# Tuning an antibody Fv against B9LUV3

Target, UniProt B9LUV3: MVSLGLVVARFNDSVTEPMAEAAREAATDRDAVIVDEVSVPGAYDSPLAADRLARRDDVDAVAVVGAIVTGDTDHDHVIASATADKLTQVSLDRDTPVTFGVSGPGMSGAEARERIDKGADAAEAAIDLADELD

Starting Fv: VH: QVQLVQSGAEVKKPGASVKVSCKGSGYTFTKYWMHWVRQAPGQRLEWIGEIYPGDSDTYYNQKFKGRVTLTVDISASTAYMELSSLRSEDTAVYYCARGRWVYHTGSYMDVWGQGTLVTVSS VL: DVVMTQSPLSLPVTPGEPASISCRSSQSLLYSRGNTYLSWYLQKPGQSPQLLIYGISNRFSGVPDRFSGSGSGTDFTLKISRVEAEDVGVYYCMQGTHQPYTFGQGTKVEIK

Structure prediction before any mutation:
């Protein structure tokens, strides 16, 4: 049974709250347990929270859900890349899977709802990595 | 005790605009979607769009995109639907409806306003 | 747009008897991972619509247990096990899987 830490960014909670719900359901469906959940202001703040969770003996993997949304700007892409880079570094430093479910800007209504599934995908990937690399 | 109270009936000429208000009470306004739905006389319900007051995320039925604008005033717990370039076929009762999007069950509209009749005639 | 087709469009009933309303979608309403977004509403004469059922089969708070929903894919059913006088009105199904969200034509239930 995999024990997960979950990090949820509050920015754009019309998307990130449903993404977190999807992640929790995916964990339950896989017989995994979320042992702690940390809320952060935005996705850029998630690496510290992920590091704190990944340090715990009772955490096998960390899933991060967040949205990097606002007009089409180079800043959004820089933030997404920097966040992903630091989360990868946390994963390597802690020898603990850290996955990042993020949605991007500029989507249709149908495409926007696809962002929600990325929360489930992040949780499943974290569980798969914890099982595979154990 | 959750209530949605809409502005009164409007009579408009073709080409004009209308702005319908919907004041919510009894709940945390920023944590629920506000939908807009209309019903022309003798016709089925038609979804116009939705807005999330917490972050202003907004989705429109493409049929109305370009003519409809959904906005909110969080301090007044009030949502607005503005429809421009009105035509006679826009004559309908316009409803606001509160909802959540839940991953397991999707979107549903649990509390509805009383409706606002908009009549477009020359 | 996803077309929702209800049958029958008019349903005269005798109080105490069962009623059944069919709703068919032009596309699968399966979103992902088994989630299917179909809801049912009742519009009583002169009133706004009210939610009865969401997520195919979940009764909304305060809805009597004589109402039940079922179905999958493209075919869905609302059942009323024993119709009461207060159940008269127009019943609508709505799909929430594909934007724009779309409603069926309505089924008018009335006492014969």
């Amino acid at each position: 049974m995999v024990s997960l830490g979950l990090v949820v960014a509050r920015f754009n909670d019309s998307v990130t709250e449903p993404m977190a719900e999807a992640a929790r359901e995916a964990a339950t469906d896989r017989d995994a347990v979320i042992v702690d959940e940390v809320s952060v202001p935005g996705a850029y703040d998630s690496p510290l929270a992920a590091d704190r969770l990944a340090r715990r003996d009772d955490v096998d993997a960390v899933a991060v859900v967040g949205a990097i949304v606002t007009g089409d700007t180079d800043h959004d892409h820089v933030i997404a890349s920097a966040t992903a880079d630091k989360l990868t570094q946390v994963s390597l430093d802690r020898d603990t899977p850290v996955t990042f479910g993020v949605s991007g800007p500029g989507m249709s209504g149908a495409e926007a709802r696809e962002r929600i599934d990325k929360g489930a995908d992040a949780a499943e990937a974290a569980i798969d990595l914890a099982d595979e690399l154990d | 005790q959750v209530q949605l109270v809409q502005s009164g009936a409007e009579v408009k000429k073709p080409g004009a605009s209308v702005k319908v208000s919907c004041k919510g009470s009894g709940y945390t306004f920023t944590k629920y979607w506000m939908h807009w739905v209309r019903q022309a006389p003798g016709q089925r319900l038609e979804w116009i769009g939705e807005i999330y007051p917490g972050d202003s995320d907004t989705y429109y039925n493409q049929k109305f995109k370009g003519r409809v604008t959904l906005t909110v005033d969080i301090s007044a717990s009030t949502a607005y639907m503005e429809l421009s370039s009105l035509r006679s076929e826009d004559t309908a009762v316009y409803y606001c409806a509160r909802g959540r999007w839940v991953y397991h069950t999707g979107s549903y509209m649990d509390v509805w306003g009383q409706g606002t009749l908009v009549t477009v005639s020359s | 747009d996803v077309v929702m087709t209800q049958s029958p469009l008019s349903l005269p009933v005798t109080p105490g008897e069962p009623a059944s309303i069919s709703c068919r979608s032009s596309q699968s309403l399966l979103y992902s991972r088994g989630n299917t977004y179909l809801s049912w509403y009742l519009q009583k004469p002169g009133q706004s619509p009210q939610l009865l059922i969401y997520g195919i089969s979940n009764r909304f708070s305060g809805v009597p247990d004589r109402f039940s929903g079922s179905g999958s894919g493209t075919d869905f059913t609302l059942k009323i096990s024993r119709v009461e006088a207060e159940d008269v009105g127009v019943y609508y199904c709505m799909q929430g899987t594909h934007q724009p969200y779309t409603f069926g034509q309505g089924t008018k239930v009335e006492i014969k």

The site is mostly helical and rich in acidic residues. CDR-H1 and CDR-H2 gather around target N12, D13 and S14, while CDR-H3 lies across P18, E21, A22 and I116. CDR-L1 faces D117, D121 and E124, and both chains meet at R113.

Antibody residues are marked heavy or light and numbered sequentially along each chain; unmarked residues belong to the target. All structures and outcomes here are computed, not measured. Each variant is built on the incumbent, the best design so far, and compared with it.

## CDR-L1 and the CDR3 loops

Variant 1 is heavy H104K/S107D with light Y31H. Heavy H104 rests against E25, heavy S107 has no stable contact, and light Y31 lies against R113 and D117, hydrogen bonding to the R113 backbone. The ranking hardly moves, so the starting design stays. Heavy K104 still meets E25 and heavy D107 forms a salt bridge with R113, but light H31 only grazes its neighbours. Gains and losses may cancel.

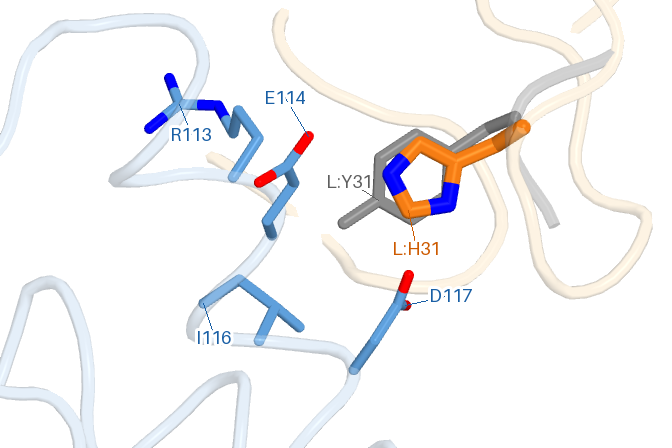
Light Y31H beside R113, E114, I116 and D117, with the old side chain gray, the new one orange and target residues blue. These views use one predicted model apiece and draw its polar contacts as dashes; a bond that most other predictions lack is treated as absent in the text.

Variant 2, light Y31H/S32K, replaces the same tyrosine and a serine that hydrogen bonds to D117. Computed binding holds level, and neither mutation is kept. Light H31 again makes little contact, while light K32 leans on D117 without the hydrogen bond. Positive charge near an acidic surface may compensate.

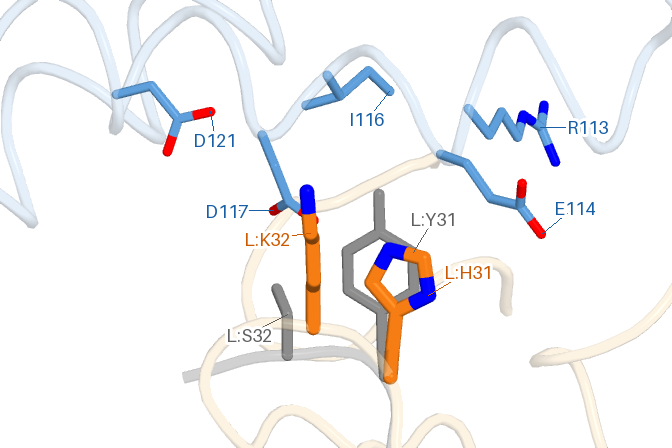
Light Y31H/S32K near R113, D117 and D121.

Variant 3 is heavy W33T/Y103F/H104R. Heavy W33 covers S14 and heavy H104 touches E25. Heavy Y103 nestles among E21, A22, I116 and D117, hydrogen bonding to D117 and, through its backbone, to E21. The variant ranks far lower and is dropped. The model cannot place it reliably, so its contacts are unknown. Losing the tryptophan's bulk or the tyrosine's hydroxyl could matter, but neither is tested alone.

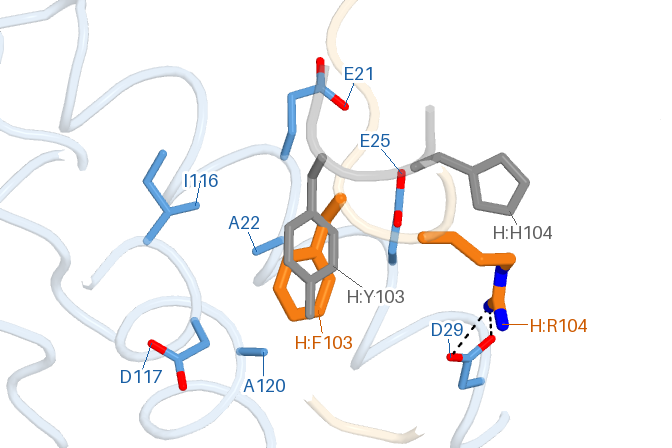
Heavy Y103F/H104R near E21, A22, E25, I116 and D117.

Variant 4 combines heavy H104K with light Y31H/Q99Y. Two of these repeat earlier mutations facing E25 and R113, while light Q99 only brushes G109 and R113. The modelled interface improves slightly, making this the incumbent. Heavy K104 stays on E25, light H31 rests on R113, and light Y99 lies against G109 and R113, hydrogen bonding to the arginine. The new ring plausibly fills spare room, though its effect is not isolated.

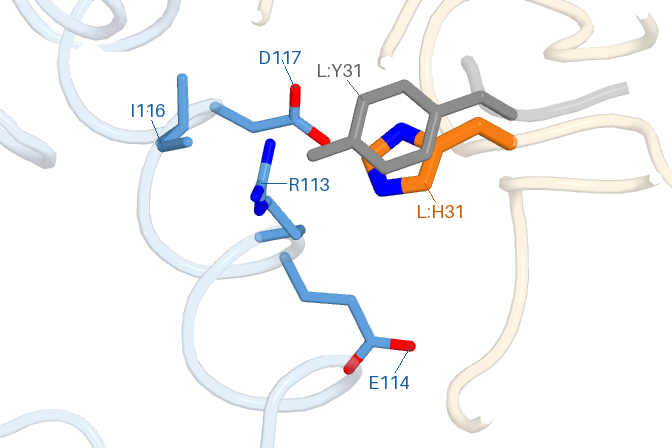
Light Y31H with R113, E114, I116 and D117.

Variant 5 is heavy G99D/V102T with light H31Y. Heavy G99 makes no lasting contact, heavy V102 skims E21, and light H31 touches R113. The prediction is essentially unchanged, and the incumbent stays. Light Y31 regains its original contacts, while the heavy mutations add none. The contacts do not explain why this brings no gain.

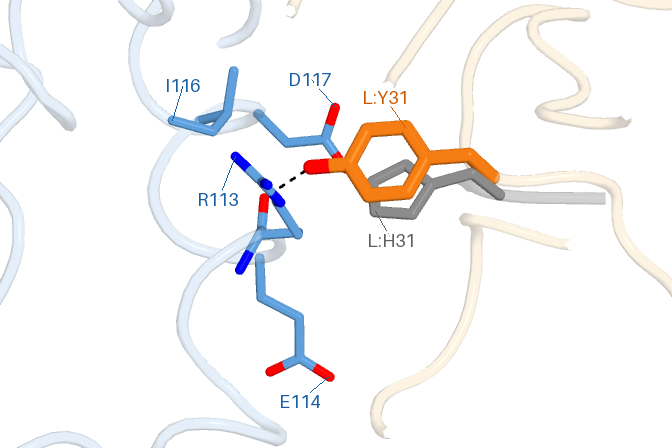
Light H31Y facing R113, E114, I116 and D117.

Variant 6, light H31W/G96S, changes the histidine on R113 and a glycine with no regular target partner. It comes out ahead in the prediction, and both mutations carry forward. Light W31 lies against R113 and hydrogen bonds to D117; light S96 has no stable contact here. An indole offers a broad face for arginine and an NH for aspartate, which may explain the gain, although the serine could help indirectly.

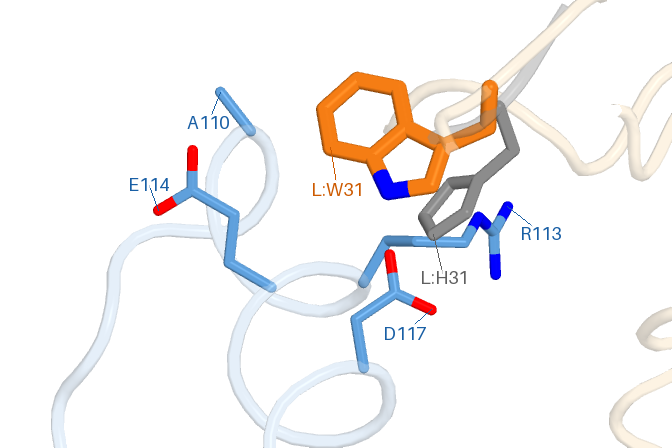
Light H31W beside A110, R113, E114 and D117.

## CDR-H2 and the loops across the site

Variant 7 is heavy G54Y with light W31Y/S96G. Of the old residues, only light W31 steadily engages the target, at R113 and D117. Computed binding goes down sharply, and the variant is discarded. No dependable binding geometry emerges. The light mutations restore residues tolerated earlier, so suspicion falls on heavy Y54, whose bulk may crowd or distort CDR-H2.

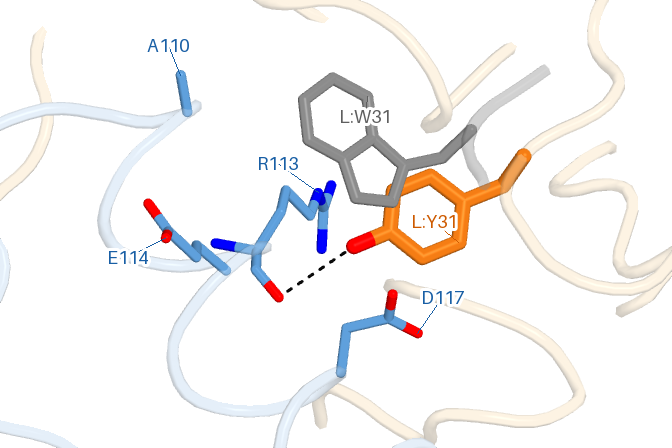
Light W31Y beside A110, R113, E114 and D117.

Variant 8 is heavy Y59T/Y103H with light W31D. In the incumbent, heavy Y59 hydrogen bonds to R115, heavy Y103 spans E21, A22, E25, I116 and D117, and light W31 meets R113 and D117. The variant falls far behind in the prediction and is set aside. Its placement is too uncertain to read contacts. Likely liabilities are shrinking three aromatic side chains together and putting a carboxylate near D117.

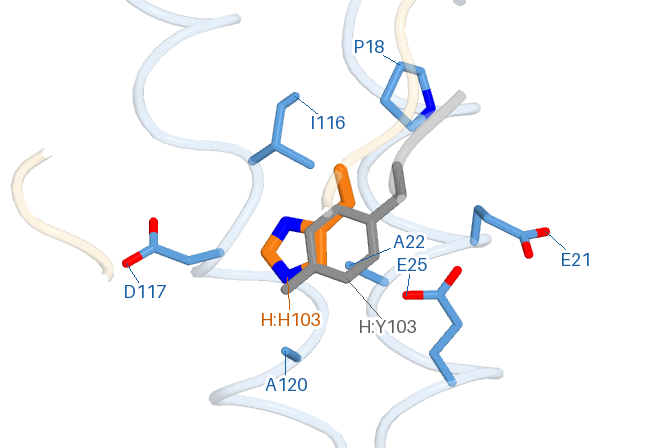
Heavy Y103H among P18, E21, A22, E25, I116 and D117.

Variant 9 is heavy W101N/V102Y with light W31Y. Heavy W101 covers P18 and R113, heavy V102 skims E21, and light W31 meets R113 and D117. It ranks about level and is not adopted. Heavy N101 and heavy Y102 make only glancing contact, while light Y31 hydrogen bonds to the backbones of R113 and D117. New contacts elsewhere, including a salt bridge from heavy K31 to E17, may offset the lost packing.

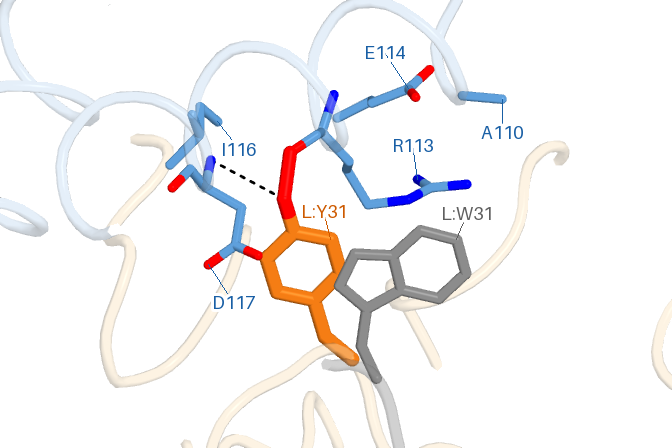
Light W31Y near A110, R113, I116 and D117.

Variant 10 joins heavy D57N/R100Y/V102T to light N35K/R59T. Heavy D57 hydrogen bonds to S14 and pairs with R115, heavy V102 brushes E21, and the others have no stable contact. The set is expected to enhance affinity slightly and becomes the incumbent. Heavy N57 keeps the S14 bond but loses the salt bridge, while light K35 gains one with E25. The others add no contacts. The new charge pair is a plausible contributor, but five simultaneous mutations leave the cause open.

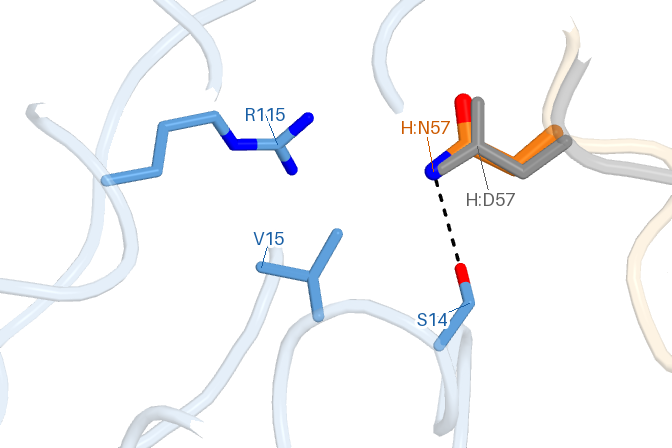
Heavy D57N beside S14, V15 and R115.

Variant 11, heavy G54S/Y100R/S107D, alters residues that lack persistent target contacts. Computed binding is little changed, so the incumbent remains. Only heavy S54 gains a partner, hydrogen bonding to D13 as heavy Y52 loses its own bond there, which looks like an even trade. Heavy D107 does not repeat its earlier salt bridge.

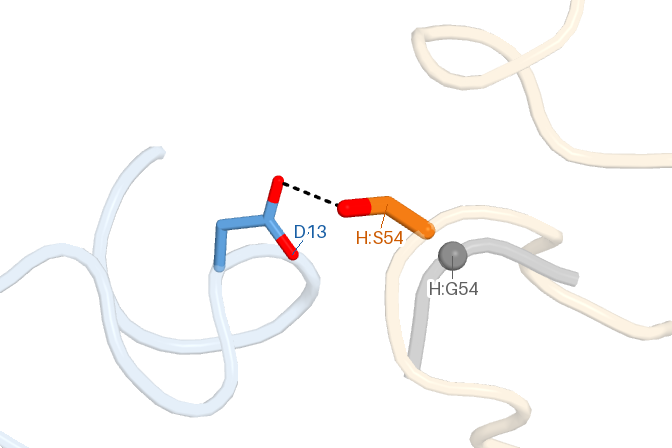
Heavy G54S next to D13.

## The light chain around R113

Variant 12 is light S39N/S96H. Light S39 does not engage the target, while light S96 now hydrogen bonds through its backbone to R113. The prediction is a near tie, and neither mutation is retained. Light N39 stays uninvolved and light H96 preserves the bond, probably because a backbone interaction depends little on the side chain.

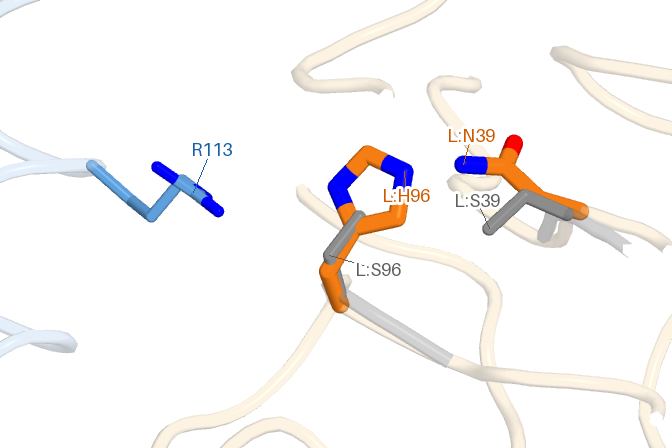
Light S39N/S96H shown with R113.

## The heavy chain around S14

Variant 13 is heavy Y59W alone, replacing a tyrosine that now rests on A112. The modelled interface deteriorates, so the tyrosine stays. Heavy W59 loses A112 and merely grazes S14 and G109, suggesting that the larger ring fits poorly. Heavy Y52 also loses its D13 bond, although variant 11 tolerates that loss.

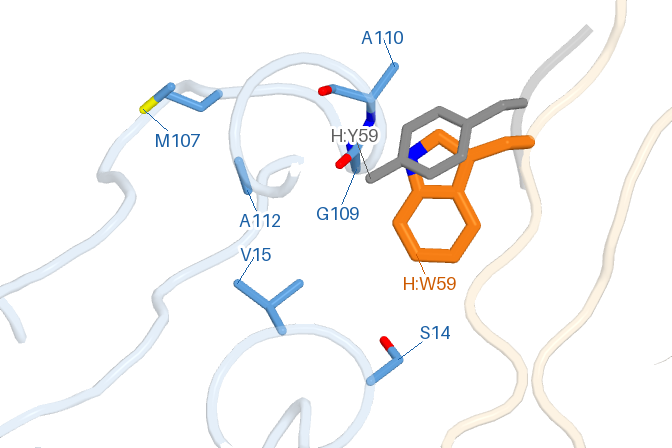
Heavy Y59W near S14, M107, G109 and A112.

Variant 14, heavy N57D/Y100R, restores two starting residues. Heavy N57 hydrogen bonds to S14, and heavy Y100 has no regular partner. The ranking stays about the same, leaving the incumbent in place. Heavy D57 bonds to S14 too, and heavy R100 adds no contact. This hints that the small gain in variant 10 comes from its other mutations.

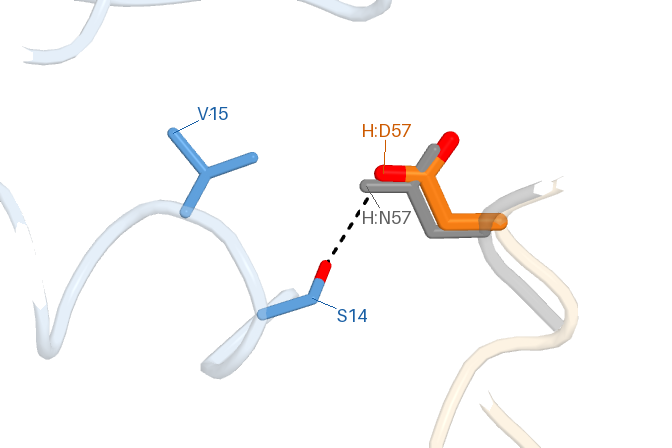
Heavy N57D beside S14 and V15.

## The whole interface

The best design overall is variant 10: VH: QVQLVQSGAEVKKPGASVKVSCKGSGYTFTKYWMHWVRQAPGQRLEWIGEIYPGDSNTYYNQKFKGRVTLTVDISASTAYMELSSLRSEDTAVYYCARGYWTYKTGSYMDVWGQGTLVTVSS VL: DVVMTQSPLSLPVTPGEPASISCRSSQSLLWSRGKTYLSWYLQKPGQSPQLLIYGISNTFSGVPDRFSGSGSGTDFTLKISRVEAEDVGVYYCMQSTHYPYTFGQGTKVEIK

It carries heavy D57N/R100Y/V102T/H104K and light Y31W/N35K/R59T/G96S/Q99Y. It ranks far higher than the start, with moderate confidence in the predicted interface.

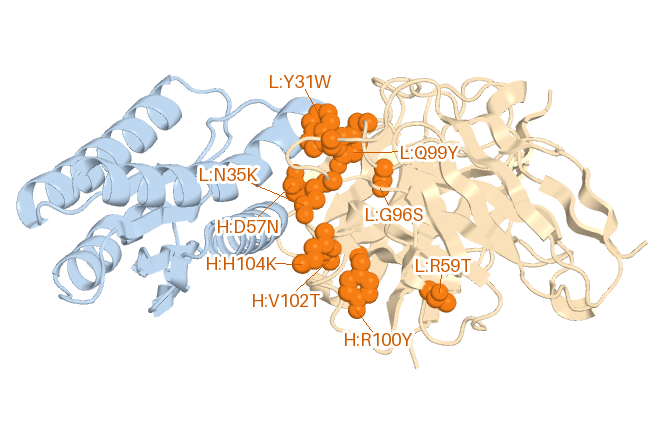
The final complex, with the target pale blue, the binder pale orange and side chains that differ from the start as orange spheres.

The predictions favor an aromatic centre: tryptophan at light 31 against R113, tyrosine at light 99 against G109, and tyrosine at heavy 103 reaching from E21 to D117. Heavy W101 covers P18, R113 and I116, though it appears replaceable in at least one combination. At the acidic rim, the favored design places positive side chains, with light R33 on D121 and E124 and light K35 on E25.

Around D13 and S14, it keeps heavy K31 for charge pairing, heavy W33 and heavy Y52 for packing, and short hydrogen bonding side chains at heavy 55 and 57. The predictions disfavor tryptophan at heavy 59. Less directly, they argue against a bulky residue at heavy 54 and against altering several contact aromatics together, especially in sets that include heavy Y103.